A tryptophan sits in a loop of the HutD family protein from Fulvivirga, followed by a serine and two glycines. That stretch formed part of the site for a 63-residue minibinder, which was mutated step by step, each variant being compared with the best design so far, the incumbent. Every structure here was computed, and every verdict on binding is a prediction rather than a measurement.

Target: MQIQLHNSFKTTQWSGGTTTELFIFPANADFKSGGFKLRLSTATVEIDESVFTKLPNVNRTLVVLEGQMKLEHTNHHQKLLIPFEMDHFSGNWETISKGKCTDFNLMTKGDISSKVSIIQLKAGEQKLLKLDKGDHFFYNYHQPVKLTYNEQQTIPVKSLTQISLDSDAKEISISSMTNCNIIYVYIDNLN

Starting binder: MTIEDVAAAANARVRRGRPHDQDGLPHPTLEVDAVLTDDGYVLFFVQGKLRRVDRENFVFLDD

Predicted complex (target, then binder):
């Protein structure tokens, strides 16, 4: 289990806010050149309208963390997102966002298969998760969480937790002192 | 304040360029008048607000 703390991430400015890269695979990939297979990021959107640059052959999932955002995909669909709602779309599409928010982004290329879900915890609730072979990512934006992998650890806010399993399934527990939502990403073929 | 006022204050010229989008990529369509400062920042207006980004997060069209 590896935990990346908020202060370990590279944050850069864009025309409408900030972008924080949480994870990139391969680790030495250059995002701007398109040499990545997987990218996890967050962004602040501090302007009313933003146009996305096309990313050929990239599959995208966007989750709103704070505020709200309407995604408009020309000739495809549009969707209004409130916190912890998500939209799935292609980097090949023409996409405009409307509204100010903070969002979480998953990008995958090639044959990478991903599942994105929201773990909803009630205050004091403990959830048991059976993790299969692959890579498991947890992003706790709003609240600290307690995660038991071998021993219990308290995971600070805005941390990325990664559990990589080669063959044997592992049971973990996750809990929080308050109601919270956690972004969970599962990838079974990250290589 | 205008971009020419910013240029005068920075003792620099106004140049055309493309800022980045929220993913950190060069914006597909937006071009702005911008000023490169001596300490490596790029200043420009978006939707009436003065923005400041690092030089690496901006693409000048005259480079």
């Amino acid at each position: 289990m590896q935990i990346q703390l908020h202060n370990s991430f590279k944050t850069t400015q864009w025309s409408g806010g900030t972008t924080t890269e949480l994870f990139i695979f391969p680790a030495n990939a250059d995002f701007k050149s398109g040499g990545f297979k997987l990218r996890l990021s967050t962004a602040t959107v501090e302007i009313d309208e933003s146009v996305f640059t096309k990313l050929p052959n990239v599959n995208r999932t966007l989750v709103v963390l704070e505020g709200q955002m309407k995604l408009e995909h020309t000739n495809h669909h549009q969707k209004l997102l409130i916190p912890f709602e998500m939209d799935h779309f292609s980097g090949n599409w023409e996409t405009i966002s409307k509204g100010k928010c903070t969002d979480f982004n998953l990008m995958t290329k090639g044959d990478i298969s991903s599942k994105v879900s929201i773990i909803q915890l009630k205050a004091g609730e403990q959830k048991l998760l059976k993790l299969d072979k692959g890579d498991h990512f947890f992003y706790n934006y709003h609240q600290p969480v307690k995660l038991t992998y071998n021993e219990q650890q308290t995971i600070p806010v805005k941390s990325l937790t990664q559990i990589s399993l080669d063959s044997d399934a592992k049971e973990i527990s996750i809990s929080s002192m308050t109601n919270c939502n956690i972004i969970y990403v599962y990838i079974d073929n990250l290589n | 304040m205008t971009i020419e006022d910013v240029a005068a204050a920075a003792n620099a010229r106004v140049r055309r360029g493309r800022p980045h989008d929220q993913d950190g990529l060069p914006h597909p369509t937006l071009e702005v008048d911008a000023v490169l400062t001596d300490d490596g920042y790029v200043l420009f207006f978006v939707q009436g607000k003065l923005r400041r980004v690092d030089r690496e997060n901006f693409v000048f069209l005259d480079d």

The first step combined D21E, D23N, L25Q and F44I. In the binder's loop, D21 had hydrogen-bonded to target T53, D23 had formed a salt bridge with target R60, and L25 had rested on target F31, K32, T53 and L55. Binder F44, on a strand, had touched target S15. The set was predicted to impair binding. E21 kept its hold, but N23 offered R60 only a hydrogen bond, neither N23 nor Q25 reached F31, and I44 only grazed S15. Losing a charge pair and nonpolar contact may explain the result, though no single mutation can be blamed.

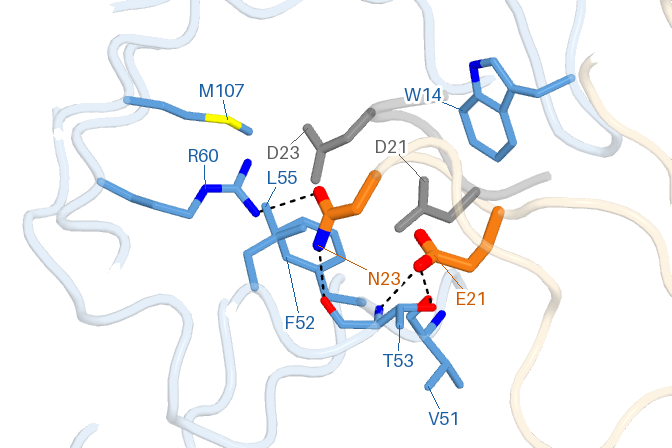
D23N and D21E near target F52, T53 and R60, with old side chains gray, new ones orange and target residues blue. These views use one predicted model apiece and draw its polar contacts as dashes; the text goes by what most predictions agree on, which may be fewer bonds.

Next came V53I and D54Y, on the binder's fourth strand, where V53 had leaned on target Q13 and D54 had just brushed it. Predicted binding was severely impaired, and the model could not place the binder reliably. Both replacements are larger, so crowding is possible, but there were no trustworthy contacts to check.

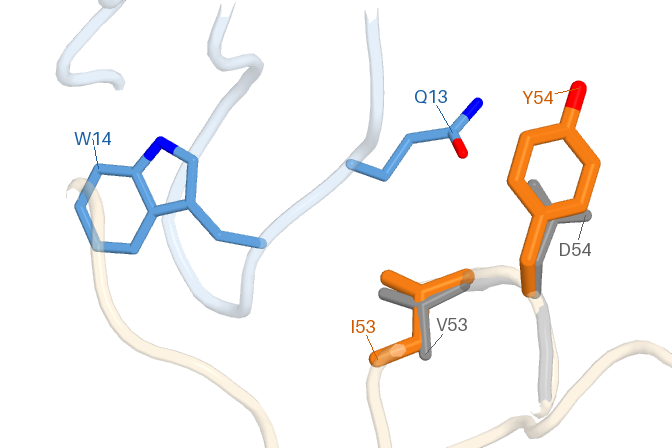
V53I and D54Y beside target Q13 and W14.

R51K arrived with E56S. Binder R51 had bonded to the backbone of target S15, touched G16 and paired with E46, while binder E56 had paired with target K10. Binding was predicted to stay about the same. K51 preserved only the E46 salt bridge, and S56 retained a backbone bond to target K32. The K10 pairing and arginine's additional contacts therefore looked dispensable.

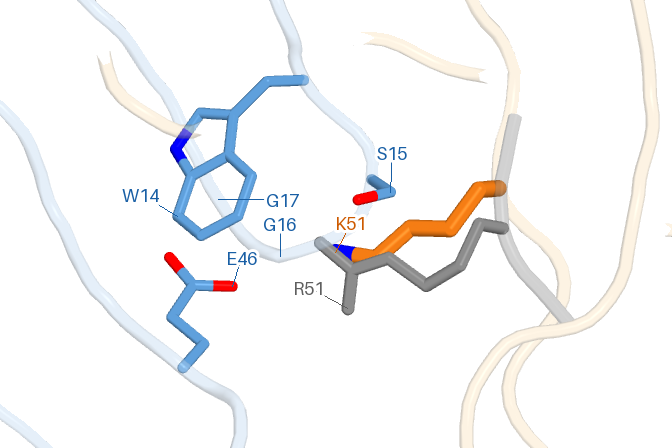
R51K near target S15, G16 and E46.

Q22E and R51N followed. Binder Q22 had nestled against the target's tryptophan, W14, and its F52, hydrogen-bonding to target S50 and S97, while R51 supplied the bridge to target E46. This pair was predicted to impair binding. E22 lost the serine bonds and brought a negative charge close to target D103. N51 gave up E46, although binder K49 took over that pairing. Repulsion between the acids is a plausible cause, but the two mutations cannot be separated.

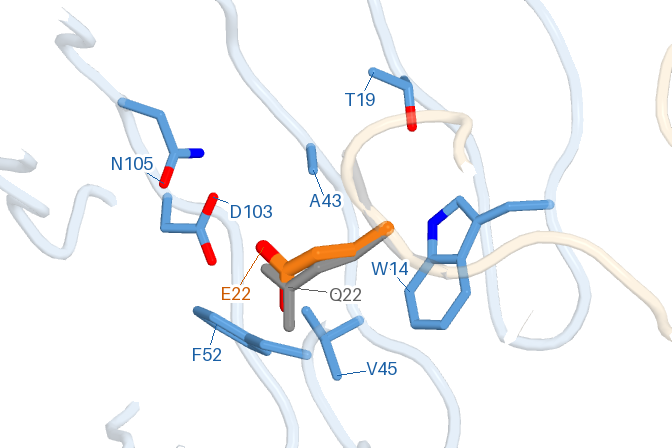
Q22E among target W14, F52 and D103.

Q22L then changed that glutamine alone, removing the amide that had bonded to target S50 and S97. It too was predicted to impair binding. Leucine still touched target W14 and F52, and its backbone still bonded to T19. Since the side-chain hydrogen bonds were what disappeared, this pocket seems to want polar interactions as well as filling.

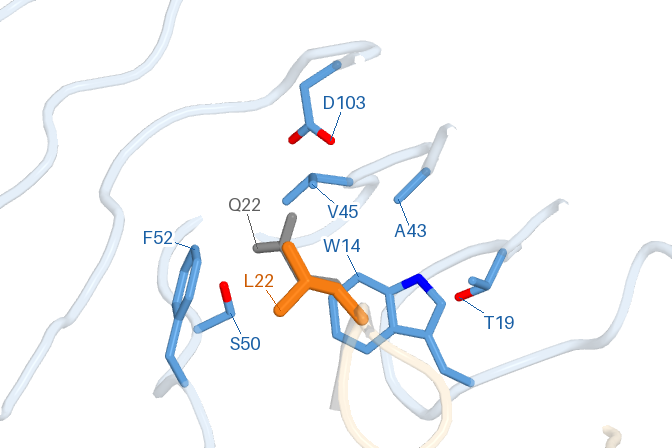
Q22L with target W14, S50 and F52.

H20F altered a binder loop residue that had lain against target W14 and bonded through its backbone to S15. Predicted binding was essentially unchanged, and the starting design remained the incumbent. Phenylalanine kept those contacts and also reached target K32. One flat ring could apparently replace another, with the backbone bonds undisturbed.

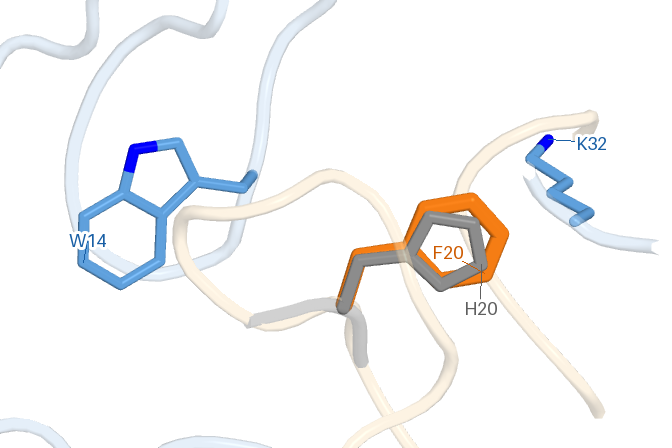
H20F beside target W14 and K32.

The following step brought P19H, H20V, D23T and P28L together. Binder P19 had touched target S15, H20 had met W14, D23 had paired with R60, and P28 had rested on T53. The prediction was a steep loss of binding, with no dependable arrangement of the complex. Removing two prolines may have loosened the loop just as it lost a ring and a charge, though their shares are unknown.

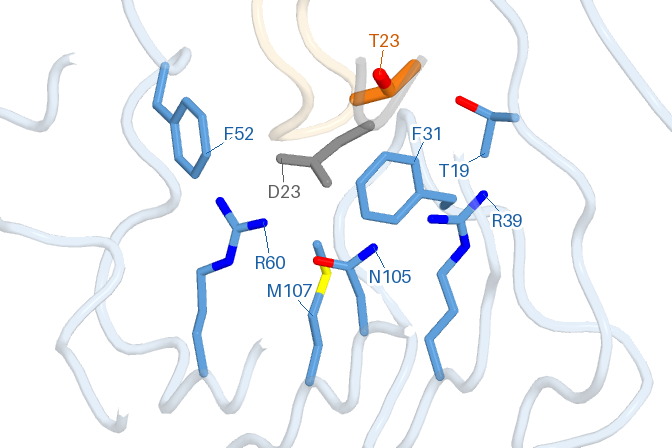
D23T near target F31, R39, R60 and M107.

Q22H was paired with D54R. The binder's glutamine had sat against target W14 and F52, and its aspartate had only skimmed target Q13. Together they were predicted to improve binding, and the variant became the incumbent. H22 kept both aromatic neighbours, added target A43 and hydrogen-bonded to target D103, while R54 remained marginal. Histidine offers both a flat surface and a hydrogen-bond donor, which probably suits a pocket lined with rings and an acid. Still, R54 also changed the binder's charge and may share the credit.

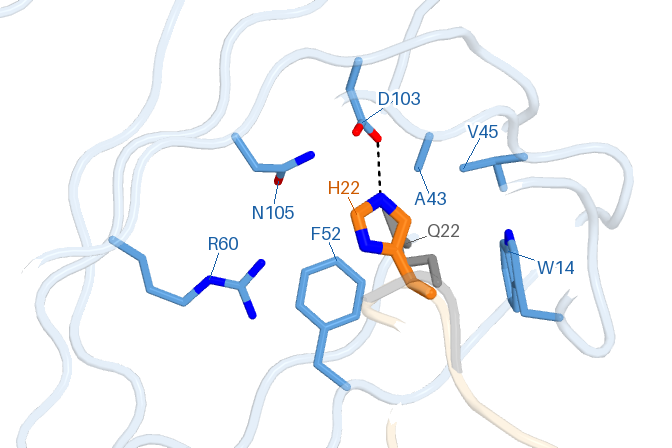
Q22H among target W14, A43, F52 and D103.

D23E, L25V, R51Q and R54Q were tried on this new incumbent. Binder D23 and R51 had held the salt bridges to target R60 and E46, L25 had covered target F31, and R54 had hardly met target Q13. Binding was predicted to be heavily impaired, and no credible complex emerged. Glutamate keeps the charge but lengthens its reach, valine shortens a nonpolar contact, and glutamine cannot form a salt bridge. Any of these might have mattered.

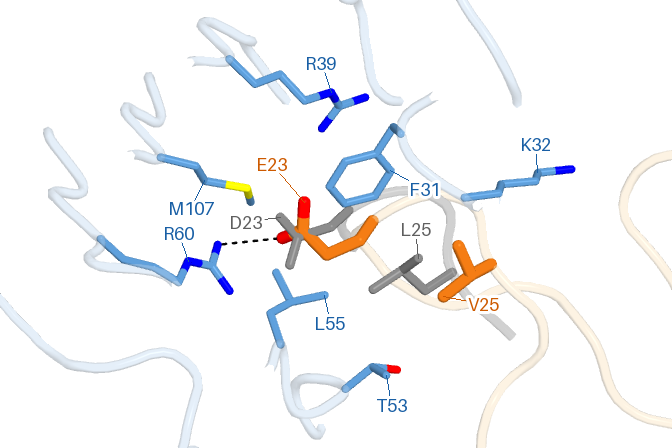
D23E and L25V near target F31, K32 and R60.

H22F and P28Q replaced the binder histidine that bonded to target D103 and the proline that lay on target T53. They were predicted to impair binding sharply, leaving the binder's position uncertain. Phenylalanine, like leucine, has no side-chain donor, which fits a polar requirement at position 22. Losing the proline could equally have contributed.

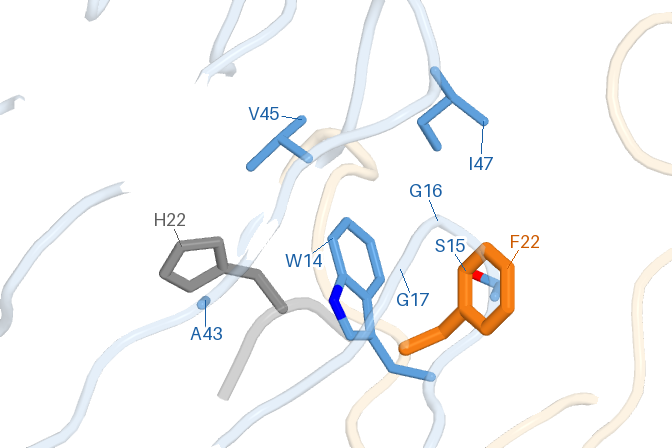
H22F near target W14, A43 and V45, with the variant laid onto the earlier design's pose.

Another step joined H27Q, V46Q, R51H and E56A. Binder V46 had touched target I47 and R51 had paired with target E46, whereas H27 and E56 made only glancing contact. A large drop in binding was predicted. Q27, Q46 and H51 all hydrogen-bonded to target S15, and A56 had no lasting partner. The new bonds presumably could not repay the lost salt bridge and the nonpolar contact with I47.

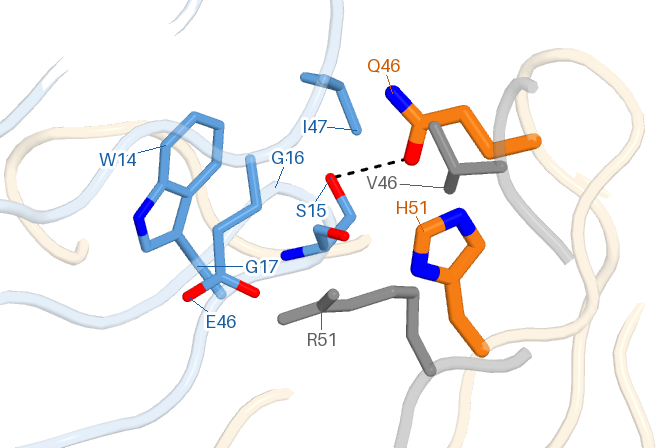
R51H and V46Q near target S15, E46 and I47.

H20F returned, now in a binder carrying H22 and R54, where H20 still lay against target W14 and bonded to S15. This time it was predicted to improve binding, and it was carried forward. F20 kept W14 and the backbone-to-backbone bond with S15. Elsewhere, binder P26 met target K32 and the backbones of binder R52 and R54 bonded to target Q13, while some contacts with target T53 faded. A small shift in seating may explain the gain. The same mutation had been neutral earlier, so its value seemed to depend on its surroundings.

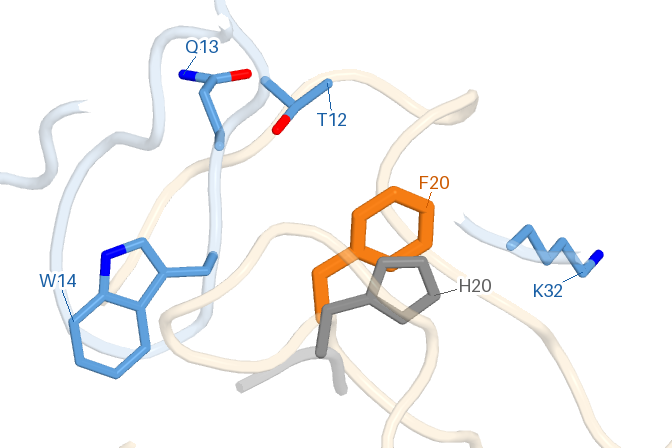
H20F with target Q13, W14 and K32.

K49R changed a lysine on the binder's fourth strand that sat near the similarly charged target K100. It made no appreciable difference to predicted binding and was not kept. Arginine left the same two positive charges side by side.

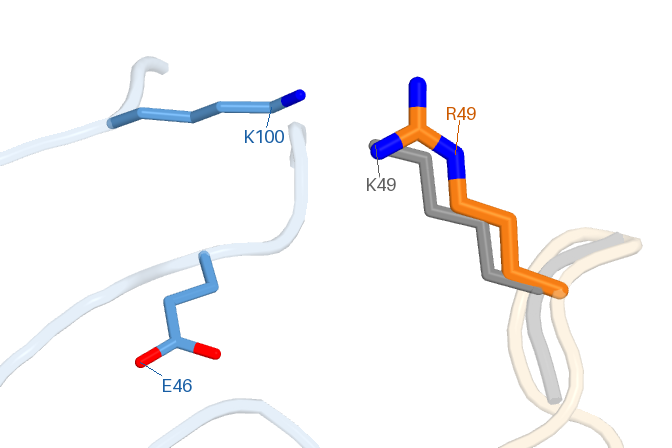
K49R near target E46 and K100.

Y41D came with N57Y. Binder Y41 had no consistent target partner, while N57, in a loop, had touched target T12 and Q13 and hydrogen-bonded to the latter. The pair was predicted to improve binding and entered the incumbent. Y57 lay along both residues and bonded to the backbone of target T11, while D41 stayed out of contact. Tyrosine's longer reach along this target strand is the likelier explanation, although an indirect effect of D41 cannot be excluded.

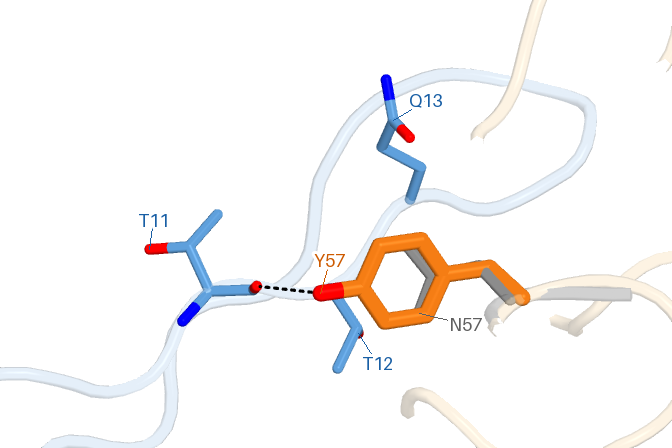
N57Y along target T11, T12 and Q13.

K49M removed the binder's positive charge next to target K100 altogether. Predicted binding held level, so the lysine stayed. Methionine escaped the like-charge pairing and touched target I47, which suggests that the repulsion had cost little.

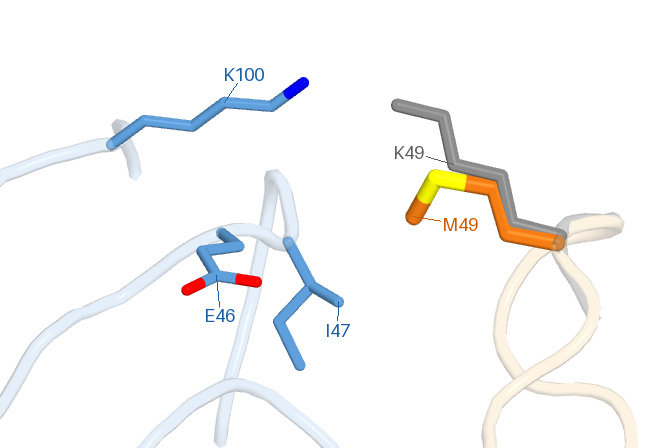
K49M near target E46, I47 and K100.

F20M, D21E, P28A and Y57W were then combined. Binder F20 had touched target W14 and K32, D21 and P28 had both engaged target T53, and Y57 had run along target T11 to Q13. The combination was predicted to impair binding badly, and the model found no convincing placement. The loop lost a ring and a proline while position 57 lost its hydroxyl, but the culprit could not be identified.

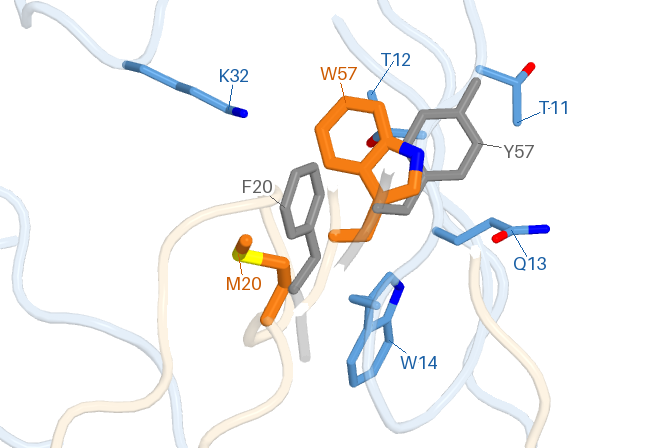
F20M and Y57W near target T11, Q13, W14 and K32.

L25I, H27S, D39N and K49R made up another step. Binder L25 had rested on target F31 and K32, H27 had grazed target V51, D39 had lacked a regular partner, and K49 had neighboured target K100. These mutations were predicted to improve binding, and all four were kept. I25 held the same partners, S27 and N39 had no persistent ones, and R49 remained near K100. The contacts do not explain the gain, and K49R alone had been neutral.

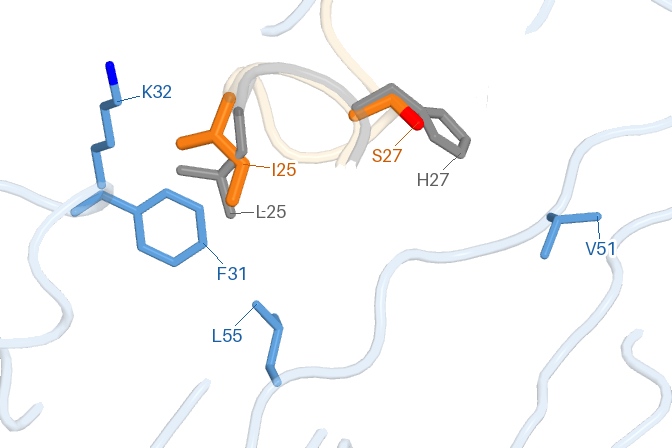
L25I and H27S near target F31, K32 and V51.

That variant was the best overall, with a confidently modelled interface and far better predicted binding than the start. It carried H20F, Q22H, L25I, H27S, D39N, Y41D, K49R, D54R and N57Y.

Final binder: MTIEDVAAAANARVRRGRPFDHDGIPSPTLEVDAVLTDNGDVLFFVQGRLRRVRREYFVFLDD

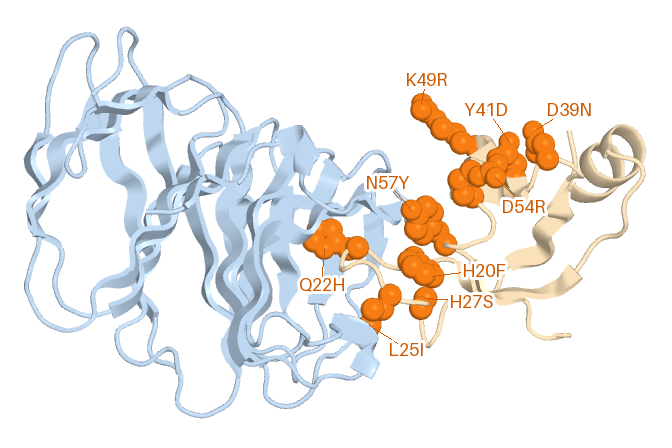
The whole final complex, with the target pale blue, the binder pale orange and side chains that differ from the start as orange spheres.

For this target, the predictions favor a binder loop with a ring at position 20 against target W14, and a backbone bond to S15. They favor histidine at 22, meeting target W14 and F52 while bonding to D103, aspartate at 23 opposite target R60, and leucine or isoleucine at 25 over target F31. Beyond the loop, they favor a positive residue at 51 for target E46, valine at 46 for target I47, and tyrosine at 57 along target T11 to Q13. Binder position 49 appeared tolerant.

The predictions argue against an acidic or purely nonpolar side chain at 22. They also counsel caution about replacing D23, the prolines at 19 and 28 or the charge at 51, and about enlarging 53 and 54 together, although those warnings all rest on mutations made in groups.